Side-chain choices for a nanobody against a bacterial eL8-family protein

The starting design is a 120-residue nanobody that sits against a mostly helical face of its target, a ribosomal protein eL8/eL30/eS12/Gadd45 domain-containing protein from Synergistota. All the complexes here are computed models, and the binding outcomes are predictions drawn from them, not measurements.

Target sequence: MPLNELASSSRCAGLNSVLRKIDRGEALKVFLADDADEKLASKVRAASKERNIPVETAEDSQQLGRACALTRKTAVAAILKK

Starting nanobody: QVQLVESGGGMVQPGGSLRLSCAASGFTLGDYMMSWVRRAPGKGPEWVSYIFAASGLTIYADSVKGRFTISRDNAKNTLYLQMNSLKPEDTALYYCARESYYSDDGPDYWGQGTQVTVSS

Predicted starting complex, target first:
Amino acid sequence: MPLNELASSSRCAGLNSVLRKIDRGEALKVFLADDADEKLASKVRAASKERNIPVETAEDSQQLGRACALTRKTAVAAILKK
Amino acid sequence: QVQLVESGGGMVQPGGSLRLSCAASGFTLGDYMMSWVRRAPGKGPEWVSYIFAASGLTIYADSVKGRFTISRDNAKNTLYLQMNSLKPEDTALYYCARESYYSDDGPDYWGQGTQVTVSS
């Protein structure tokens, strides 16, 4: 199941949190909701591409939020390096 | 007091170039993710470019990639946007913005903007 990896790993959620981790070279993999706002999605894809970080699409932001153990939706999350 | 002051806008013909500057005060520019955002007539805000704090990594919206270059001079506490091969659709009010460090709510400060007009 694609989101099991996220749920069982050290992670962060949220646009600026994920972008900060990408900036610092601390992100291993990014998860992006298919229903994410295109302005948010384009930023995340651009940053991930520049760092050669794989991006996996989640079906929706509610599913992604649940995988991060959040009480609300999140459009983007990342698995962090140890 | 955090302040951002944009300058360098003006009128230019298609294919021309402009260099925008953003003088920052009240904070160290290199400690924050910084961005350029534009608002064209009748349109909402559109992100143009980011420069990341730690790495200095730069990213661009697809509509400007290859034409615009974001940079900073930490000694002068100034952010720049070099705009080449300008098109009429680049006409907009351009803002320098500081991205929030602790919040996902987008920029926490921006300036008054500088107008760029590209027309024949």
């Amino acid at each position: 199941m694609p989101l099991n990896e996220l749920a069982s790993s050290s992670r962060c959620a949220g646009l600026n949190s994920v972008l900060r981790k990408i900036d610092r070279g601390e992100a291993l993999k990014v998860f992006l909701a298919d229903d994410a706002d295109e302005k948010l999605a384009s930023k995340v894809r651009a940053a991930s591409k520049e760092r050669n970080i794989p991006v996996e699409t989640a079906e929706d932001s509610q599913q992604l939020g649940r995988a991060c153990a959040l009480t609300r939706k999140t459009a983007v999350a990342a698995i962090l390096k140890k | 007091q955090v302040q951002l002051v944009e300058s360098g806008g003006g009128m230019v013909q298609p294919g021309g170039s402009l260099r925008l500057s953003c003088a920052a005060s009240g904070f160290t520019l290199g400690d924050y993710m910084m961005s350029w955002v534009r608002r064209a007539p009748g349109k909402g805000p559109e992100w143009v470019s980011y420069i990341f704090a730690a790495s200095g990594l730069t990213i661009y919206a697809d509509s400007v990639k290859g034409r615009f270059t974001i940079s900073r001079d930490n000694a002068k506490n100034t952010l720049y946007l070099q705009m080449n091969s300008l098109k009429p659709e680049d006409t907009a009010l351009y803002y320098c913005a500081r991205e929030s460090y602790y919040s996902d709510d987008g920029p926490d400060y921006w300036g008054q903007g500088t107008q760029v007009t590209v027309s024949s």

Numbering runs sequentially along each chain, without an antibody scheme. In the nanobody's CDR2 loop, Phe52 rests on target Leu19 and Asp23, while the backbone of residues 53 to 55 and the Ser55 hydroxyl hydrogen-bond to that same aspartate. Further along, Leu57 lies against target Glu50 and Arg51, and Ile59 covers target Ala46 and Ala47. The framework residues Trp47 and Tyr50 meet the target around Lys43, and CDR3 reaches its Asn16, Ser17, Arg20 and Arg24.

Q: What happens when Phe52Lys and Ala54Asp put two charges into CDR2?

A: Predicted binding is reduced. The variant cannot be placed reliably on the target, so its contacts are unknown. Lysine removes the ring that covers target Leu19, and aspartate brings a negative charge near target Asp23. Either could be responsible, and the starting design stays.

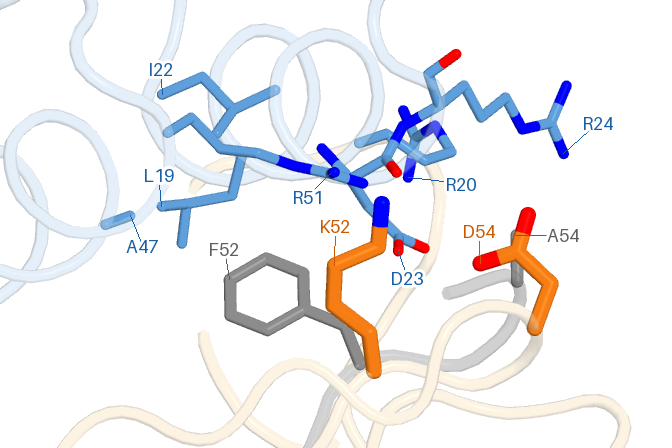
Phe52Lys and Ala54Asp overlaid on the earlier pose, with old side chains in gray, new ones in orange and target residues, including Leu19 and Asp23, in blue. In every panel, a dashed line is a polar contact in that particular model; the text follows the consensus of the predictions, so the two can differ.

Q: How about Ala54Phe in CDR2, together with Glu99Asp in CDR3?

A: This variant is predicted to bind better. Phe54 keeps the backbone hydrogen bond to target Asp23 and lays its ring against that residue and Arg24. Where Glu99 only grazes target Asn16, the shorter Asp99 forms a salt bridge with target Lys43. These gains seem to outweigh losses that include backbone hydrogen bonds from binder Ala53 and Tyr101. The credit cannot be divided here, and both substitutions are carried forward.

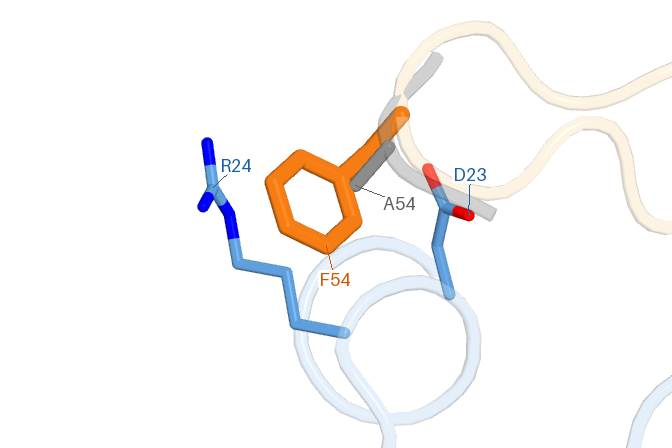
Ala54Phe beside target Asp23 and Arg24.

Q: From this new design, what do Phe54Val and the CDR3 substitution Ser100Thr do?

A: The modelled interaction gets weaker. Val54 still touches target Asp23 and Arg24, and binder Thr100 and Asp104 both gain hydrogen bonds to target Asn16, so the contacts do not explain the decline. Valine may offer less surface than a ring, but two residues change at once.

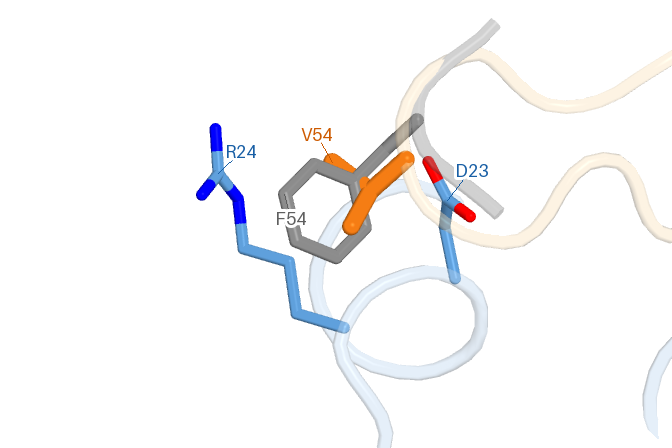
Phe54Val with target Asp23 and Arg24.

Q: What is the effect of Ile59Arg, at the end of CDR2?

A: The predicted effect is strongly negative, and no dependable pose emerges. Isoleucine covers the methyl groups of target Ala46 and Ala47. A long, charged arginine probably suits that small nonpolar patch poorly, especially with target Lys43 and Arg51 on the same helix.

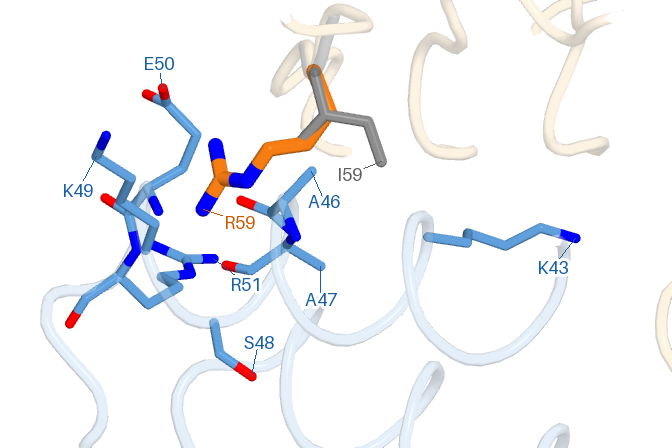
Ile59Arg laid onto the earlier pose, near target Lys43, Ala46, Ala47 and Glu50.

Q: How does Phe52Arg fare in CDR2?

A: It is predicted to bind far worse. Phe52 lies across target Leu19, Asp23 and Ala47, bridging two helices, whereas the arginine variant has no convincing placement. Arginine could in principle pair with the aspartate, but covering the hydrophobic surface appears to matter more.

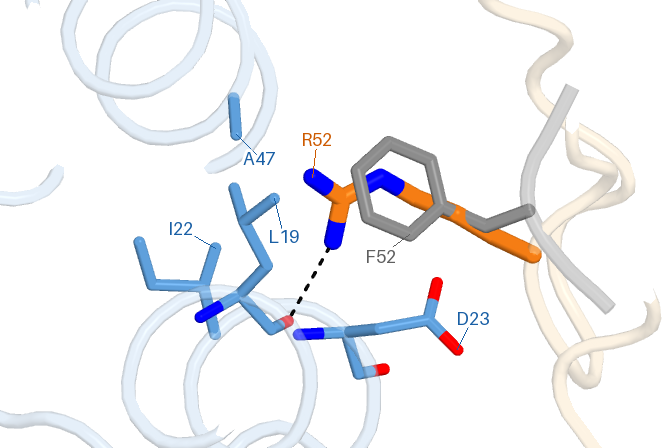
Phe52Arg among target Leu19, Ile22, Asp23 and Ala47.

Q: What if Tyr101Phe takes a hydroxyl out of CDR3?

A: Predicted binding is essentially unchanged. The tyrosine's hydrogen bond to target Asp23 goes, and phenylalanine leans on target Arg20 instead. Binder Met33 also reaches that arginine, and Ala53 regains its backbone bond to the aspartate. The exchanges seem to balance, and Tyr101 stays.

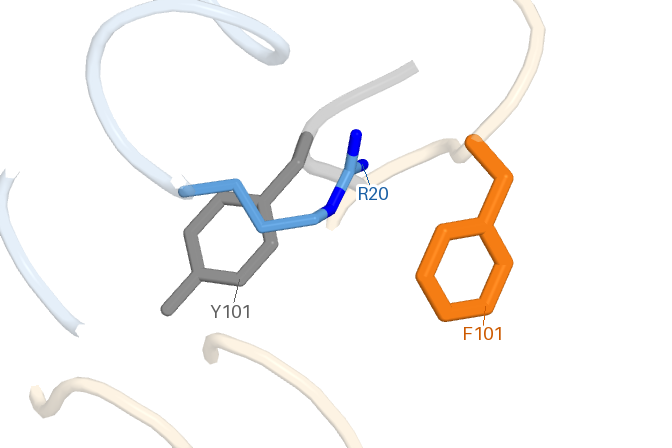
Tyr101Phe beside target Arg20, with the old binder laid onto the new pose.

Q: And if Phe54Tyr adds a hydroxyl to CDR2?

A: The variant performs about the same in silico. Tyrosine reproduces the backbone bond to target Asp23 and the contact with Asp23 and Arg24. The hydroxyl finds no new partner, suggesting that the shared ring does the work. Phe54 is retained.

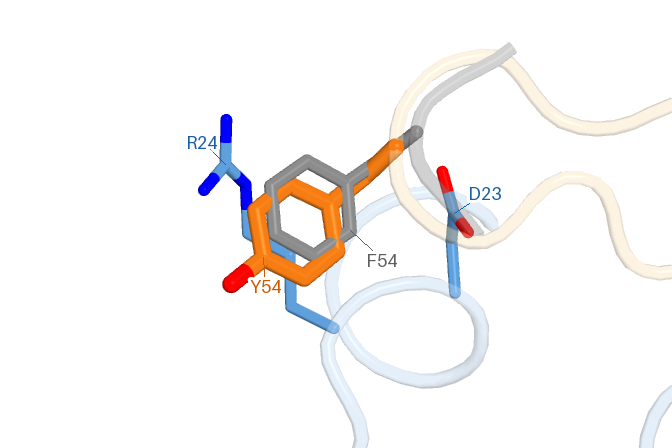
Phe54Tyr next to target Asp23 and Arg24.

Q: What comes of Tyr102His in CDR3?

A: The modelled interaction holds roughly steady, and the substitution is not adopted. Tyr102 hydrogen-bonds to target Arg20, while histidine only brushes target Asn16. New hydrogen bonds from binder Tyr101 to the arginine and from Asp104 to the asparagine's backbone may make up the difference.

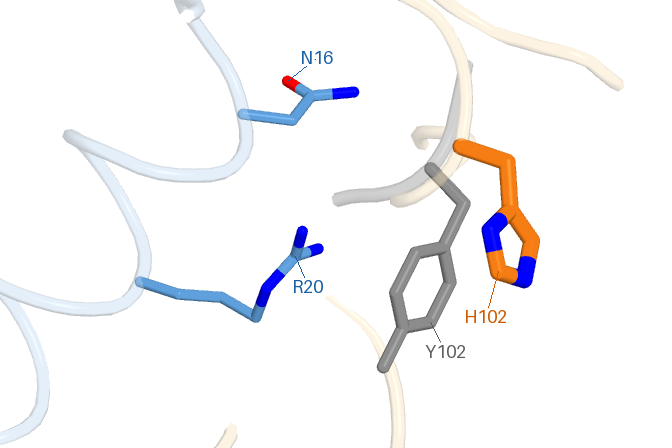
Tyr102His with target Asn16 and Arg20.

Q: How does Phe54Met, a flexible hydrophobic chain in place of the CDR2 ring, compare?

A: It underperforms the best design so far in silico. Methionine keeps the backbone bond and the contact with target Asp23 but loses target Arg24, and gains at binder Tyr50 and Asp104 do not compensate. Since phenylalanine and tyrosine are about equal, a broad, flat face against that arginine is plausibly what this position prefers.

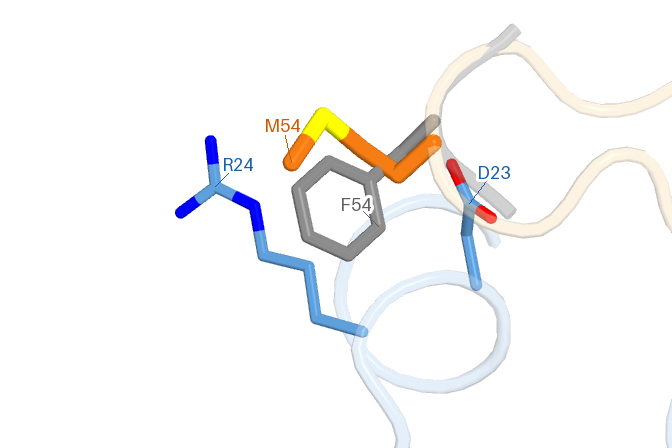
Phe54Met alongside target Asp23 and Arg24.

Q: What does lengthening a polar CDR3 residue with Ser103Gln do?

A: The predicted effect is about neutral. Serine makes only glancing contact with target Asn16, and Gln103 hydrogen-bonds to it through the backbone. Such a bond needs no glutamine side chain, which may be why the extra length adds nothing. Ser103 remains.

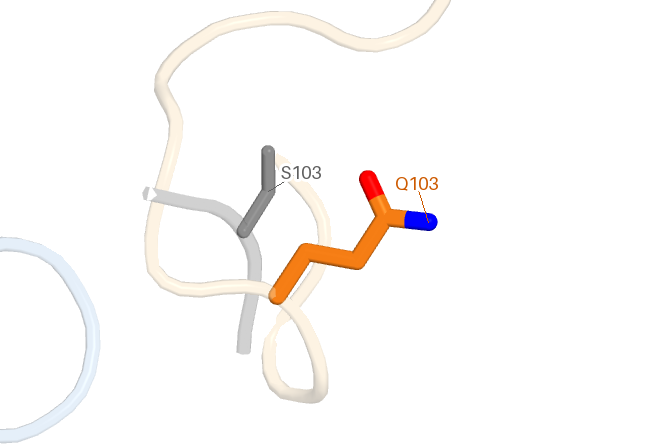
Ser103Gln with the old binder laid onto the new pose and no target residue near enough to draw.

Q: Back in CDR2, what about Ser55His?

A: Predicted binding is sharply reduced, with no trustworthy pose. Ser55 nestles against target Asp23 and hydrogen-bonds to it through both backbone and hydroxyl. An imidazole ring can make hydrogen bonds too, but is probably too bulky to preserve this close arrangement.

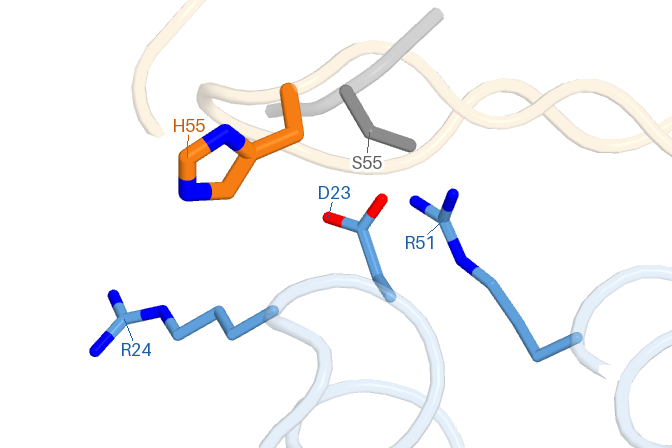
Ser55His near target Asp23, Arg24 and Arg51.

Q: What follows from pairing Ser55Arg in CDR2 with Tyr102Trp in CDR3?

A: The modelled interaction gets much weaker, and the variant's placement is uncertain. The substitutions remove the serine hydroxyl that bonds to target Asp23 and the tyrosine that bonds to target Arg20. The histidine result makes position 55 the likelier cause, and target Arg24 and Arg51 could repel an arginine there, but the tryptophan is not tested alone.

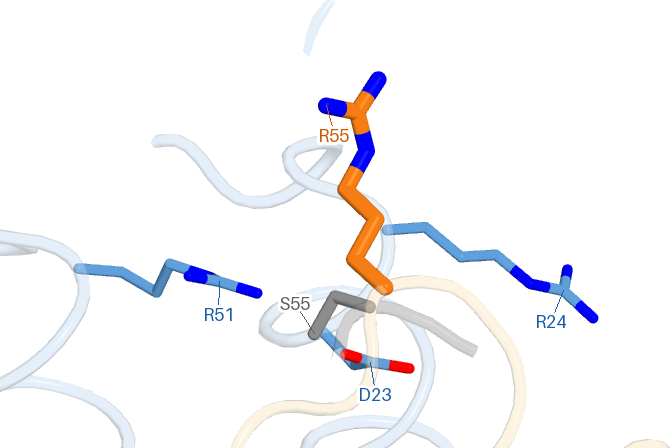
Ser55Arg with target Asp23, Arg24 and Arg51.

Q: Suppose Phe54Met comes with Tyr101Trp in CDR3. What then?

A: The pair is predicted to bind worse. Met54 again loses target Arg24, while Trp101 trades the tyrosine's hydrogen bond to target Asp23 for contact with target Arg20. Methionine alone is already unfavorable, so all we learn of tryptophan is that it does not rescue the design.

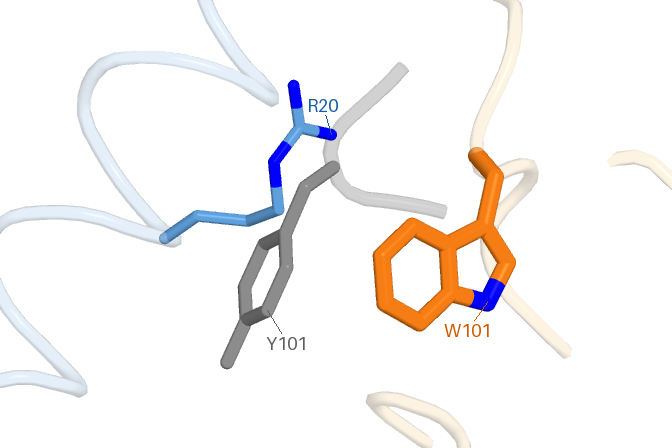
Tyr101Trp beside target Arg20, with the old binder superimposed on the new pose.

Q: What if CDR2 loses one ring and gains another, through Phe52Lys and Ser55Tyr?

A: This variant underperforms by a wide margin in silico and yields no reliable complex. It gives up both the ring over target Leu19 and Ala47 and the small hydroxyl-bearing residue at target Asp23. Their shares cannot be separated, though the result agrees with the single substitutions at each position.

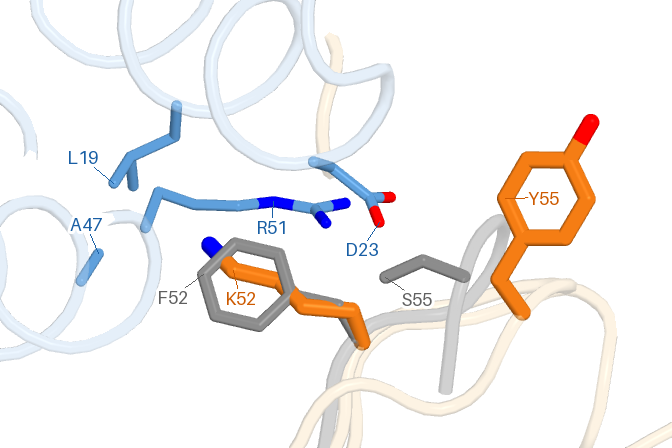
Phe52Lys and Ser55Tyr overlaid on the earlier pose, with target Leu19, Asp23, Ala47 and Arg51.

Q: Leu57Ile moves a branch point in a CDR2 side chain. What is the result?

A: Predicted binding is improved. In the best design so far, Leu57 touches only target Glu50, whereas isoleucine lies against Arg51 as well. Elsewhere, binder Phe52 reaches target Ile22, Tyr50 bonds to the backbone of target Lys43, and Ala53 bonds to target Asp23, although the Phe54 ring leaves that aspartate. Branching nearer the backbone may help the loop seat more closely. Ile57 is carried forward.

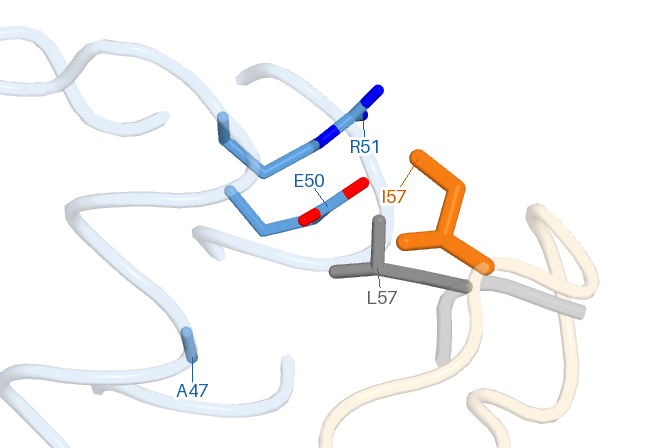
Leu57Ile with target Ala47, Glu50 and Arg51.

Q: With Ile57 in place, how does Phe52Tyr do in the same loop?

A: Predicted binding falls steeply, and no credible pose is found. Phe52 now sits among target Leu19, Ile22, Asp23 and Ala47, a largely nonpolar hollow where a hydroxyl probably lacks room or loses its water without finding a partner. The same addition is neutral at position 54, so whether a substitution is conservative depends on its surroundings.

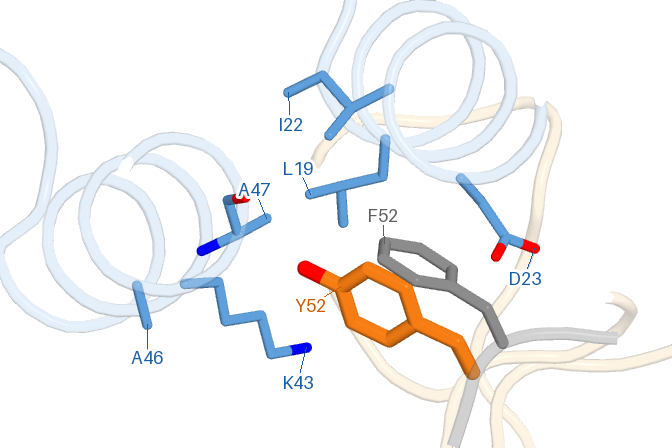
Phe52Tyr amid target Leu19, Ile22, Asp23 and Ala47.

Q: What does Tyr50Asp do in the framework?

A: Its predicted effect is negative. Tyrosine lies along target Lys43 and hydrogen-bonds to its backbone, and aspartate replaces both contacts with a salt bridge. Despite some new packing by binder Phe54 and Ile59, Trp47 loses its hold on target Ser42 and Met33 leaves target Leu19. Another charge pair with a lysine that binder Asp99 already engages may be worth less than the lost packing.

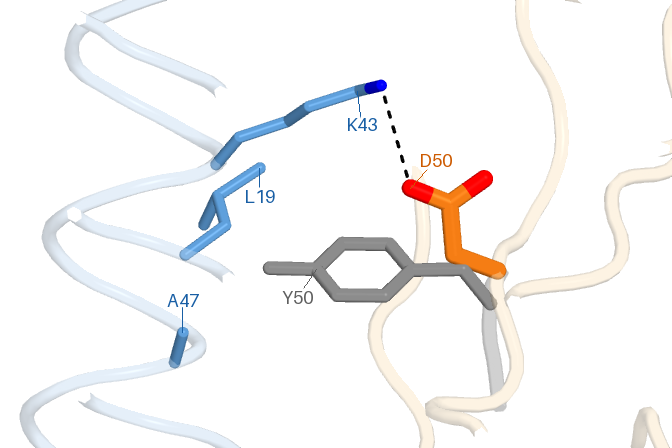
Tyr50Asp near target Leu19, Lys43 and Ala47.

Q: What happens when Tyr101Leu makes this CDR3 side chain aliphatic?

A: The modelled interaction gets stronger. Leucine keeps the backbone hydrogen bond to target Arg20 but gives up the tyrosine's packing against it. The gains lie further along the loop, where Asp104 bonds to the backbone and side chain of target Ser17, and the Gly106 backbone bonds to target Asn16. Phenylalanine brought no gain in an earlier design, so shedding the ring may be what lets CDR3 settle. Leu101 is kept.

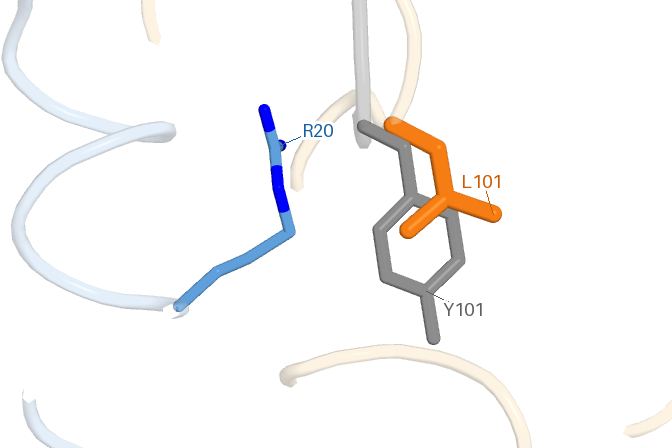
Tyr101Leu next to target Arg20.

Q: How do Met33Ile in CDR1 and Ile59Tyr in CDR2 fare together?

A: The variant is predicted to bind far worse. Ile33 still meets target Leu19, and Tyr59 covers target Ala46, Ala47 and Glu50 as isoleucine does. However, binder Ile57 loses target Glu50, and Asp104 loses its bond to the backbone of target Asn16. The new shapes may displace their neighbors, but these modest changes do not fully explain so large a drop, and neither substitution is isolated.

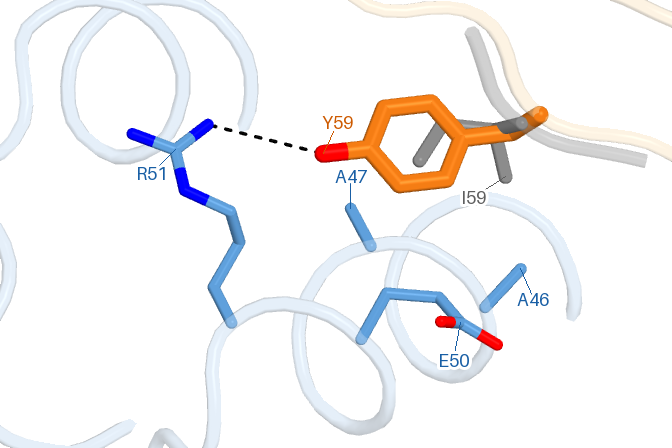
Ile59Tyr with target Ala46, Ala47, Glu50 and Arg51.

The best design overall carries Ala54Phe, Leu57Ile, Glu99Asp and Tyr101Leu. Its complex is modelled with confidence, and it far outperforms the starting nanobody in silico.

Final nanobody: QVQLVESGGGMVQPGGSLRLSCAASGFTLGDYMMSWVRRAPGKGPEWVSYIFAFSGITIYADSVKGRFTISRDNAKNTLYLQMNSLKPEDTALYYCARDSLYSDDGPDYWGQGTQVTVSS

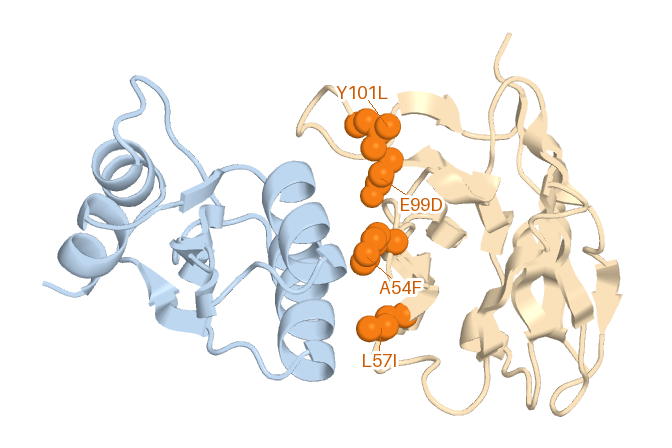
The whole final complex, with the target in pale blue, the binder in pale orange and side chains that differ from the start as orange spheres.

Against this target, the predictions favor a binder anchored by CDR2. They call for phenylalanine at 52, in the hollow formed by target Leu19, Ile22 and Ala47, and a small serine at 55, helping the loop backbone hold target Asp23. They prefer an aromatic ring at 54 against target Arg24, and isoleucines at 57 and 59 along the target helix from Ala46 to Arg51.

Around this core, the favored design keeps Trp47 and Tyr50 against target Lys43, with Asp99 supplying a salt bridge whose separate value is untested. Leucine at 101 goes with a CDR3 that hydrogen-bonds to target Asn16, Ser17 and Arg20 through its backbone and Asp104, while positions 102 and 103 each tolerate a polar replacement.

The models argue against a charge or a hydroxyl at 52, bulk at 55, methionine at 54, arginine at 59, the pairing of Ile33 with Tyr59, and trading the Tyr50 ring for a salt bridge. Although this face of the target is rich in charged residues, predicted binding seems to depend more on close fit and backbone hydrogen bonds than on adding opposite charges.